# Antibody substitutions against a Shewanella ANR family transcriptional regulator

Target, the ANR family regulator: MFKTNAFNENHRYLDPAVKAAELERHGSYKSAAEFWDLARQNANTFENQAWAKHRENFCRTFGRRIELANKNKQAKRAA

Starting antibody Fv, numbered sequentially along each chain: VH: QVQLVQSGAEVKKPGASVKVSCKASGYISMFDVMHWVRQAPGQGLEWMGYIWLKIGDAKYNEKFRGKATMTSDTSASTAYMELSSLRSDDTAVYYCARQNMFHPRDLYWGQGTTVTVSS VL: DIVMTQSPSTLSASVGDRVTITCKASQDIIKYLAWYQQKPGKAPKLLISDANKLVSGVPSRFSGSGSGTEFTLTISSLQPDDFATYFCQQDFDSPLTFGQGTKLEIK

Computed backbone of the complex, before any changes:
């Protein structure tokens, strides 16, 4: 579950962070990572910068694993 | 050069609807938003909300929820703002403003669309 | 909603003058304040973001300062092109809100 600390942050952090969390929950990990990167760029606090970076890294790693698994399934069907 | 071109002036009667368009030039990324801002004659600026152009999700100023509907058509590079149940106090110039959220100071404005609501 | 109050509402000045426009927020908005210039019949133009960050292409005679609840826009030496209406805008919380404007007129 996404949880963001709005203390000392403006909407330019909060809006992309909420969008990233939505995309993450719906399995759109590549897009979610990009929105976490946008949120990190706009984060004012160390805590939110670190959180957004952590989520970005998770989404990229997990998303690559899922993408590879799907491509392997499609390649086996085409063969 | 980024350009935004809005649809022409509209004169409407109370109770009608109007749909203002805003056509963007250039590439539209997932991080581009289109703001809508209105300005009544002789008055200040009022933020109505914005829409993520490629995703199509809008964030509204609650004052305009139910009054304004923001949409986008990515294939036409065009954002739309529809106002329903028009009243005379909806008479204003309506501006679109494009912002890429990675470069938020690069803010580009349309020329404005005058909507006049009179009986 | 965060209320933005500008002063003065109207300011008369001559070319070459130094002018200062102030903007007060109804709550702490940290640094998240923008300044816009608007000429009659034209769309607003962003001059300054984040209280003091000058937008590319805006003349260096424009500067911004302040934090928290009080902010200023300063024009160090007025040029003829600077006669316009100026708005502050908070970029801290939704809904985004503007000040009522300061009309800068030729004396």
């Amino acid at each position: 579950m996404f949880k963001t600390n709005a203390f000392n942050e403006n909407h330019r952090y909060l809006d992309p962070a909420v969008k990233a969390a939505e995309l993450e929950r719906h399995g759109s990990y590549k897009s979610a990572a990009e929105f976490w990167d946008l949120a990190r760029q706009n984060a004012n606090t160390f805590e939110n910068q670190a959180w957004a970076k952590h989520r970005e890294n998770f989404c990229r790693t997990f998303g690559r694993r899922i993408e590879l698994a799907n491509k392997n399934k499609q390649a086996k069907r085409a063969a | 050069q980024v350009q935004l071109v809005q649809s022409g002036a509209e004169v409407k009667k109370p109770g009608a609807s109007v749909k203002v368009s805003c056509k963007a030039s250039g590439y539209i990324s997932m991080f581009d938003v289109m703001h809508w801002v209105r300005q009544a004659p002789g008055q200040g600026l009022e933020w109505m909300g914005y829409i993520w152009l490629k995703i199509g999700d809008a964030k509204y100023n609650e004052k305009f929820r139910g009054k304004a509907t923001m949409t986008s058509d990515t294939s036409a590079s065009t954002a739309y703002m529809e106002l329903s149940s028009l009243r005379s106090d909806d008479t204003a110039v309506y501006y679109c403003a494009r912002q890429n959220m990675f470069h938020p100071r690069d803010l580009y404005w349309g020329q404005g669309t005058t909507v006049t609501v009179s009986s | 909603d965060i209320v933005m109050t500008q002063s003065p509402s109207t300011l008369s000045a001559s070319v070459g003058d130094r002018v200062t426009i102030t903007c007060k927020a109804s709550q702490d908005i940290i640094k998240y304040l923008a300044w816009y210039q608007q000429k009659p019949g034209k769309a607003p133009k962003l001059l300054i973001s984040d209280a003091n960050k000058l937008v590319s292409g805006v003349p260096s005679r424009f500067s911004g300062s302040g934090s928290g609840t009080e902010f200023t826009l300063t024009i160090s030496s007025l040029q003829p092109d600077d006669f316009a209406t100026y708005f502050c805008q908070q970029d801290f919380d939704s809904p985004l809100t503007f000040g009522q404007g300061t009309k800068l007129e030729i004396k």

All structures and outcomes here are computed predictions about the interface, not measurements.

## Mutant 1

Does light Asp50→Tyr push predicted affinity up or down?

Prediction: Down, so the starting design remains the incumbent, the best so far.

Light Asp50, in CDR-L2, forms a salt bridge with target Arg12. Tyrosine has no negative charge to offer, which probably explains the loss, though the mutant cannot be placed reliably on the target.

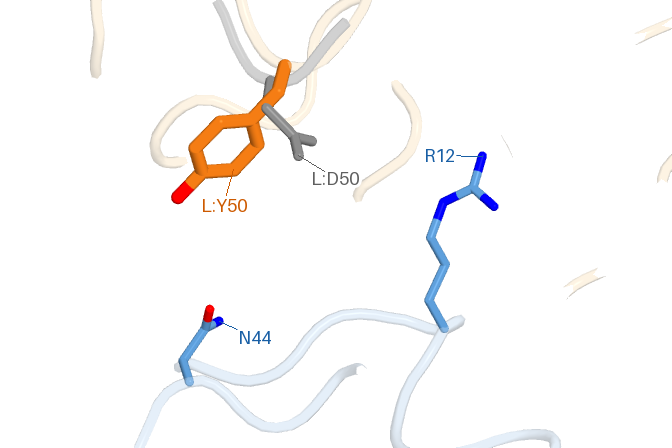
Light Asp50→Tyr, with the old side chain gray, the new one orange, and target Arg12 and Asn44 blue. Here and below, any dashes link polar atoms that lie close in one sampled model; the text counts only contacts that most of the models share.

## Mutant 2

Is heavy Ile55→Val + heavy Lys59→Ala + light Phe92→Asn + light Leu96→Tyr bad news for modelled binding?

Prediction: Yes, very bad news. The incumbent stays.

Heavy Ile55 rests against target Lys19 and Phe35, and heavy Lys59 pairs with target Asp15. Light Phe92 and Leu96 cover target Asn10 and His11, respectively. The mutant yields no trustworthy complex, and no single substitution can be blamed.

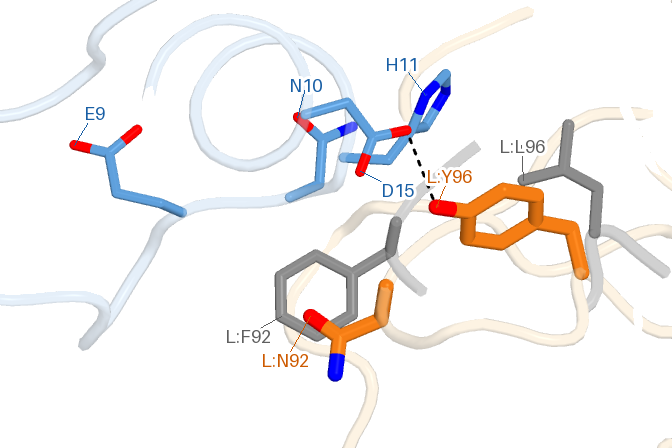
Light Phe92→Asn + light Leu96→Tyr, with target Glu9, Asn10, His11 and Asp15.

## Mutant 3

Is heavy Phe31→Trp harmful or helpful?

Prediction: Neither, apparently. Phenylalanine is kept.

In CDR-H1, heavy Phe31 lies against target Glu34 and Phe35. Tryptophan instead meets target Leu38 and hydrogen-bonds to the backbone of target Glu34, while a few contacts change elsewhere. The exchange seems roughly even.

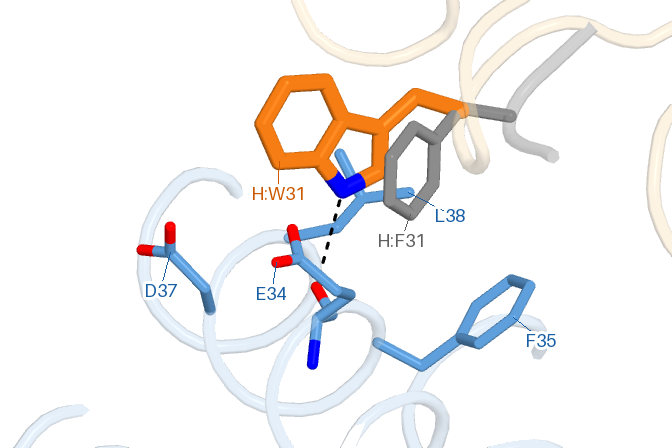
Heavy Phe31→Trp, with target Glu34, Phe35, Asp37 and Leu38.

## Mutant 4

Is it correct to expect heavy Ile55→Phe to outperform the incumbent?

Prediction: Correct; it does better and becomes the incumbent.

This CDR-H2 position keeps its packing against target Lys19 and Phe35 and now reaches target Leu23. Heavy Met30 also gains contact with target Ser31 and Glu34. The larger ring plausibly covers more of a nonpolar patch that includes the lysine's hydrocarbon stem.

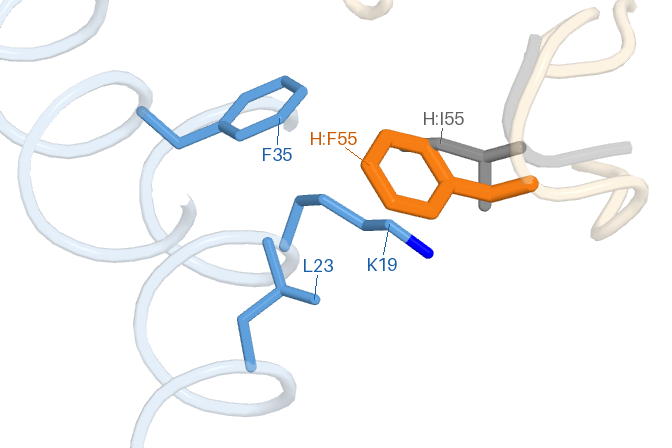
Heavy Ile55→Phe, with target Lys19, Leu23 and Phe35.

## Mutant 5

What does light Tyr32→Ser do to computed binding?

Prediction: It impairs binding, so tyrosine stays.

Light Tyr32, in CDR-L1, packs against target Asn10 and Asn44 and hydrogen-bonds to the latter. Serine offers only a hydrogen bond to target Asn10, and light Asp91 loses its hydrogen bond to target His11. A small polar group seemingly cannot replace the ring's packing.

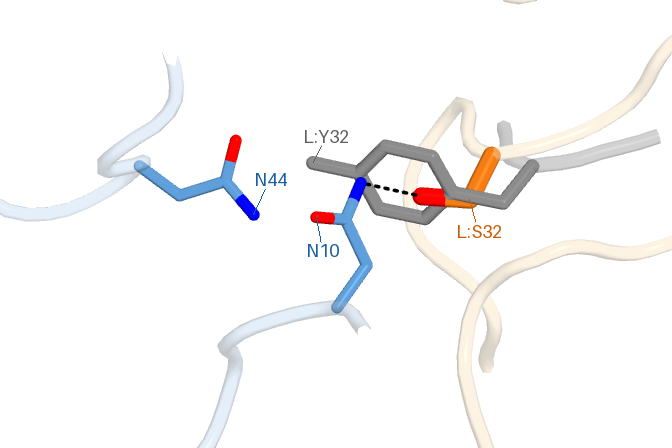
Light Tyr32→Ser, with target Asn10 and Asn44.

## Mutant 6

Plainly put, is light Asp91→Leu bad news for predicted binding?

Prediction: Yes, binding suffers greatly. The incumbent holds.

Light Asp91, in CDR-L3, forms a salt bridge with target Arg12, hydrogen-bonds to target His11 and, through its backbone, to target Asn10. Leucine is similarly branched but nonpolar, so lost side-chain bonding is the likely cause. No dependable model of this complex emerges.

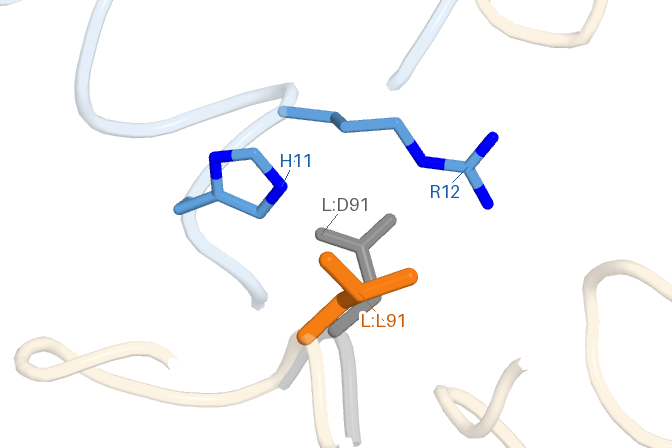
Light Asp91→Leu, with target His11 and Arg12.

## Mutant 7

In your view, does light Ile30→His move modelled affinity up or down?

Prediction: Neither direction, it seems. Isoleucine remains.

Both side chains only graze target Asn8, suggesting that this CDR-L1 position is too peripheral to matter much.

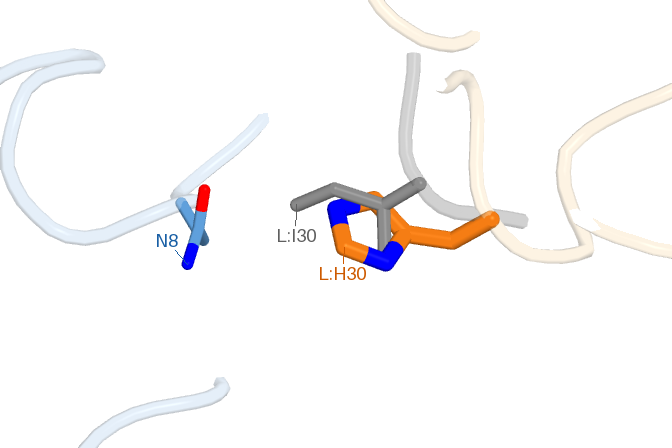
Light Ile30→His, with target Asn8.

## Mutant 8

Would heavy Phe102→Asn be bad news for computed binding?

Prediction: No, neither good nor bad. The incumbent is unchanged.

Heavy Phe102, in CDR-H3, contacts target Leu38 and Gln41; asparagine keeps only the former. Heavy Phe31 takes over from heavy Met101 against that leucine. An aromatic ring appears dispensable at heavy position 102.

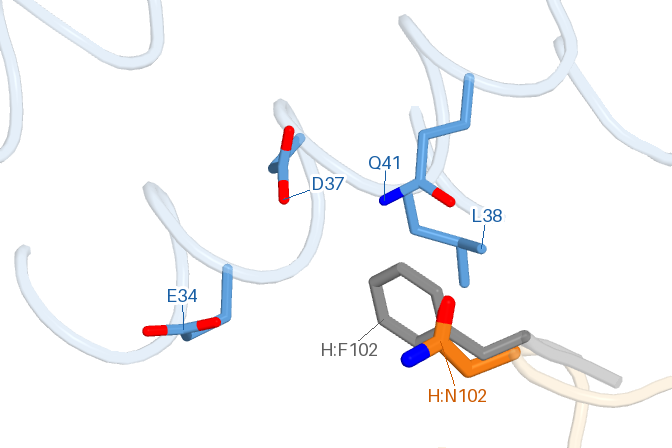
Heavy Phe102→Asn, with target Glu34, Asp37, Leu38 and Gln41.

## Mutant 9

Is light Asp93→Ser harmful or helpful?

Prediction: Helpful, apparently. Serine joins heavy Phe55 in the incumbent.

Light Asp93, in CDR-L3, has no lasting contact with the target, and serine merely brushes target His11. Light Asp91 even loses its packing against that histidine. These contacts do not explain the gain.

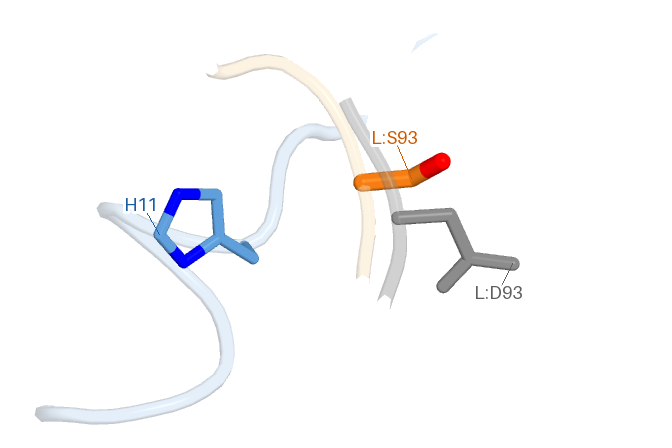
Light Asp93→Ser, with target His11.

## Mutant 10

Is it correct to say that light Tyr32→His beats the incumbent in predicted binding?

Prediction: Incorrect; they are on par, and tyrosine is retained.

Histidine preserves the packing against target Asn10 and the hydrogen bond to target Asn44, though it no longer packs against the latter. Light Asp91 gains packing with target His11 and Arg12. Taken with the serine mutant, this suggests that a hydrogen-bonding ring suits the site.

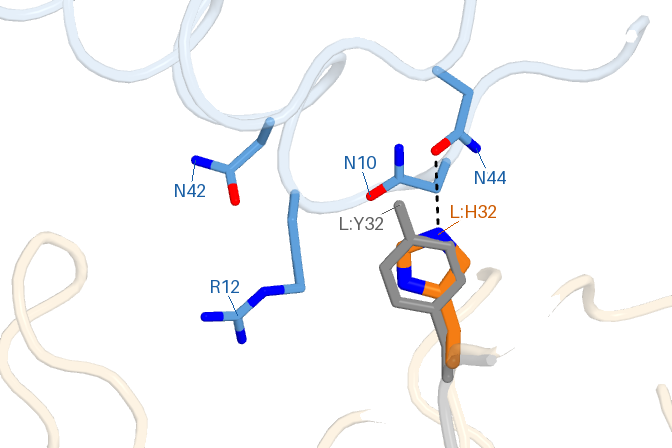
Light Tyr32→His, with target Asn10, Arg12, Asn42 and Asn44.

## Mutant 11

How does heavy Met30→Phe + heavy Phe31→Ile + light Asp91→Tyr + light Leu96→Lys affect modelled binding?

Prediction: It impairs binding severely. Nothing carries forward.

The antibody shifts on the target. Heavy position 30 leaves target Ser31 and Glu34 for Asp15, Pro16 and Lys19, although both heavy positions still touch target Phe35. Both light positions lose target His11, and the salt bridge from light position 91 to target Arg12 disappears. That echoes mutant 6, but the substitutions' effects cannot be separated.

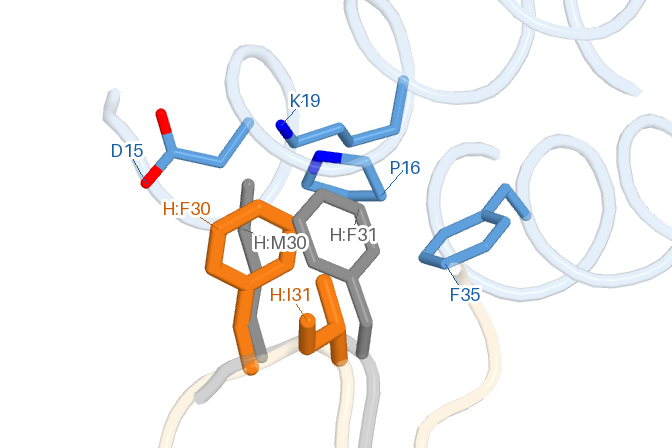
Heavy Met30→Phe + heavy Phe31→Ile, with the old binder overlaid on the new pose and target Asp15, Pro16, Lys19 and Phe35 drawn.

## Mutant 12

Frankly, is heavy Asp57→Leu bad news for expected binding?

Prediction: Yes, binding drops sharply. Aspartate stays.

Heavy Asp57, in CDR-H2, forms a salt bridge with target Lys19 while sitting near the like-charged target Glu22. Leucine hardly reaches either. The bridge appears to be worth much more than any relief from repulsion.

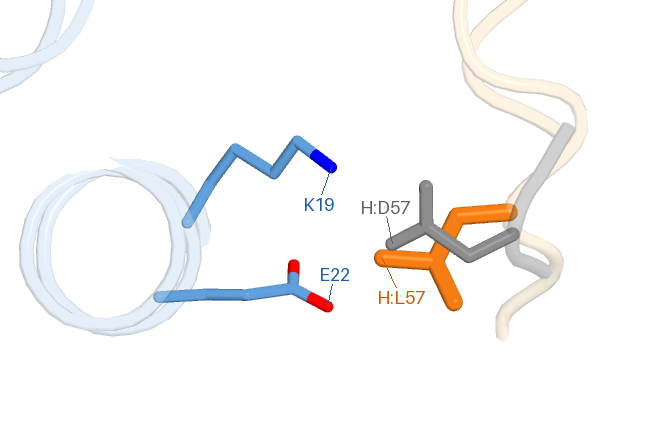
Heavy Asp57→Leu, with target Lys19 and Glu22.

## Mutant 13

Which way does heavy Ile28→Thr + heavy Met30→Thr + heavy Met101→Leu + heavy Pro104→Tyr push computed affinity?

Prediction: Down. The incumbent stands.

Heavy Thr30 keeps target Phe35 but loses target Ser31 and Glu34. Heavy Tyr104 packs against and hydrogen-bonds to target Arg12, which proline only skimmed. Heavy position 28 stays out of steady contact, and heavy 101 stays marginal at target Leu38. Shorter reach at heavy 30 may contribute, but it is not tested alone.

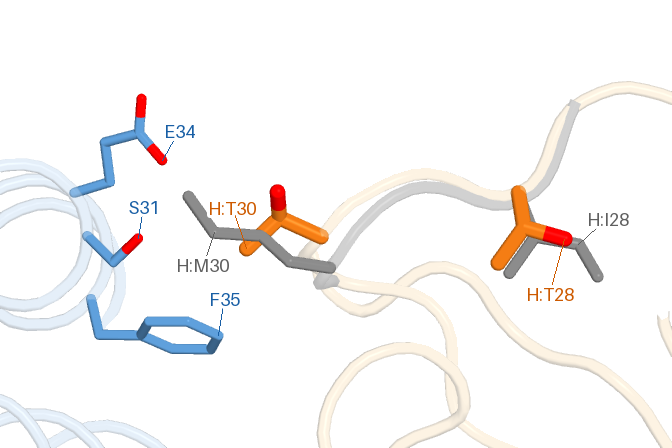
Heavy Met30→Thr + heavy Ile28→Thr, with target Ser31, Glu34 and Phe35.

## Mutant 14

Does heavy Tyr50→His + heavy Phe55→Asp + heavy Asp57→Arg + light Ile30→Asn spell bad news for predicted binding?

Prediction: Yes, it fares far worse and is set aside.

In the incumbent, heavy Tyr50 hydrogen-bonds to target Asp15, while light Ile30 is peripheral. The mutant's placement is too uncertain to read contacts from. Plausible problems are a charge on the nonpolar patch that heavy Phe55 covered, and an arginine facing target Lys19 where a salt bridge stood.

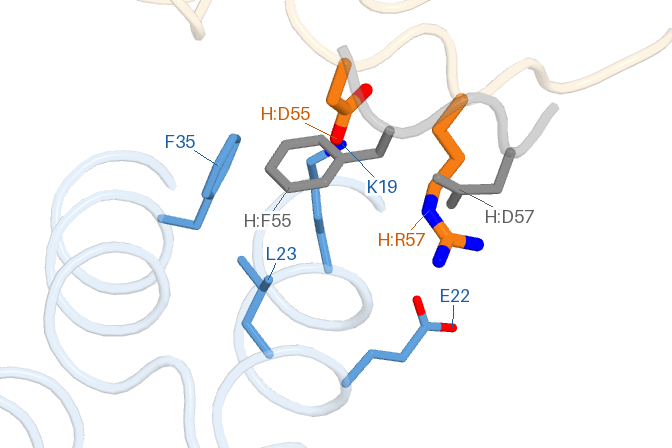
Heavy Phe55→Asp + heavy Asp57→Arg, with target Lys19, Glu22, Leu23 and Phe35.

## Mutant 15

Is heavy Met30→Lys + heavy Trp52→Phe + heavy Phe102→Lys + heavy Arg105→Glu harmful or helpful?

Prediction: Helpful, apparently. All four enter the incumbent.

Like methionine, heavy Lys30 lies along target Glu34 and Phe35, but it adds a salt bridge to that glutamate and a hydrogen bond to target Ser31. Heavy Phe52 retains target Phe35 and gains target Lys19. Heavy Lys102 gives up target Gln41 and scarcely meets target Leu38, which heavy Phe31 now contacts. Heavy position 105 has no stable contact either way. The new polar bonds could explain the gain, but credit belongs to the set.

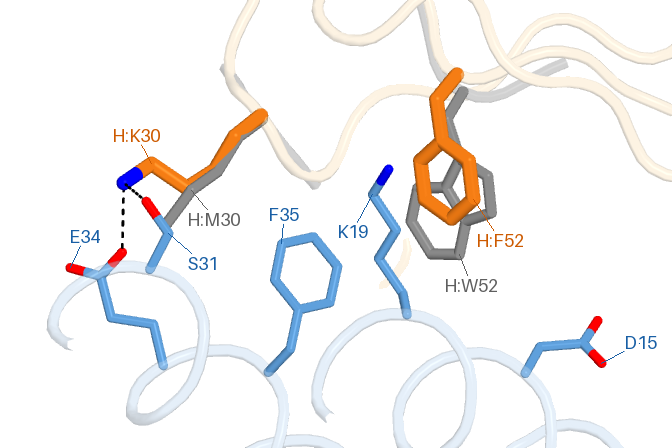
Heavy Met30→Lys + heavy Trp52→Phe, with target Asp15, Lys19, Ser31, Glu34 and Phe35.

## Mutant 16

Is it correct to expect heavy Phe31→Trp + heavy Asp57→Tyr + light Phe92→Leu + light Ser93→Met to outperform the incumbent?

Prediction: Incorrect; it underperforms and is dropped.

Heavy Tyr57 packs against target Lys19 and Phe35 without the salt bridge. The antibody repositions: heavy Trp31 sits on target Leu38 and Gln41, and heavy Lys30 loses its packing and its bond to target Ser31 while pairing with target Asp37. Both light positions keep their contacts. Mutant 12 makes the missing aspartate a suspect, though not a proven cause.

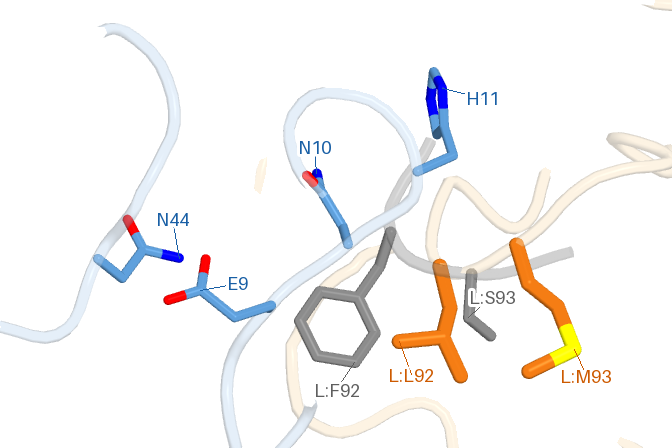
Light Phe92→Leu + light Ser93→Met, with target Glu9, Asn10, His11 and Asn44.

## Mutant 17

What does light Asp91→His do to modelled binding?

Prediction: It greatly impairs binding. Aspartate is kept.

Histidine still rests against target His11 but loses the hydrogen bonds to it and the salt bridge with target Arg12. Together with the leucine and tyrosine mutants, this suggests that the site needs a compact negative side chain, and polarity alone is insufficient.

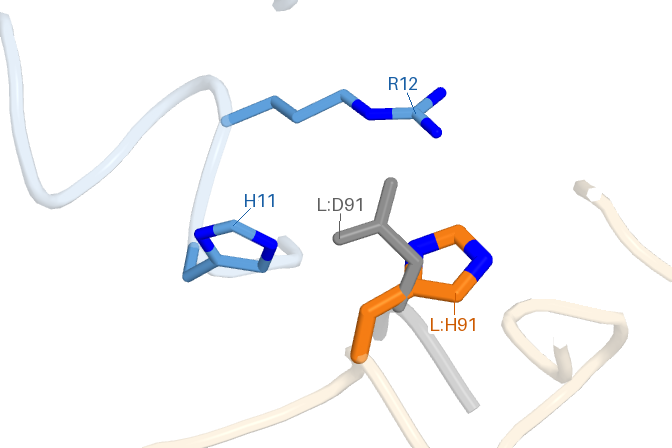
Light Asp91→His, with target His11 and Arg12.

## Mutant 18

Simply put, is light Ala51→Arg bad news for computed binding?

Prediction: No, it is neutral news. Alanine remains.

Neither residue at this CDR-L2 position steadily engages the target, which probably explains why the added size and charge matter little.

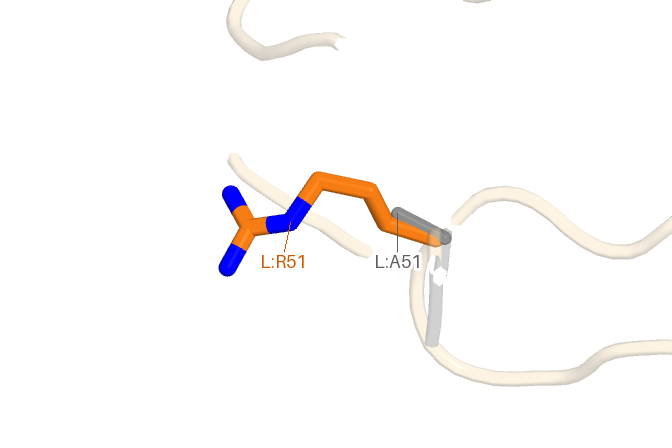
Light Ala51→Arg, with no target residue near enough to draw.

## The overall best

Mutant 15 is predicted to be far better than the start. It carries heavy Met30→Lys + heavy Trp52→Phe + heavy Ile55→Phe + heavy Phe102→Lys + heavy Arg105→Glu + light Asp93→Ser.

Final sequence: VH: QVQLVQSGAEVKKPGASVKVSCKASGYISKFDVMHWVRQAPGQGLEWMGYIFLKFGDAKYNEKFRGKATMTSDTSASTAYMELSSLRSDDTAVYYCARQNMKHPEDLYWGQGTTVTVSS VL: DIVMTQSPSTLSASVGDRVTITCKASQDIIKYLAWYQQKPGKAPKLLISDANKLVSGVPSRFSGSGSGTEFTLTISSLQPDDFATYFCQQDFSSPLTFGQGTKLEIK

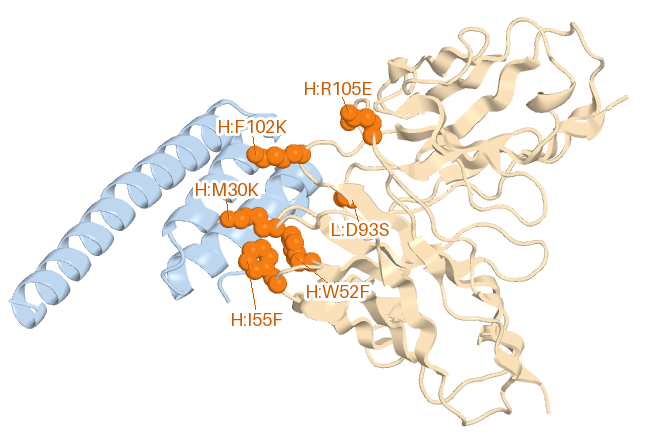
The whole final complex, with the target pale blue, the binder pale orange and side chains that differ from the start as orange spheres.

## What this target wants

The predictions favor acidic partners for the target's positive charges: light Asp91 at target His11 and Arg12, light Asp50 at target Arg12, and heavy Asp57 at target Lys19. Heavy Tyr50 and Lys59 at target Asp15, and light Phe92 and Leu96 around target His11, also carry the interface, though none is tested alone.

They also favor rings: phenylalanine at heavy 55 over target Lys19, Leu23 and Phe35, and tyrosine or histidine at light 32 beside target Asn10 and Asn44. Heavy 31 accepts phenylalanine or tryptophan. Heavy Lys30, reaching target Glu34, and heavy Phe52 are supported only as part of a set, while light Ser93 is preferred to aspartate for unclear reasons.

The single substitutions at light 30, light 51 and heavy 102 make little predicted difference. The changes to avoid are shrinking light 32 to serine, altering several core contacts together in ways that remove charge pairs and, above all, replacing the salt-bridging aspartates.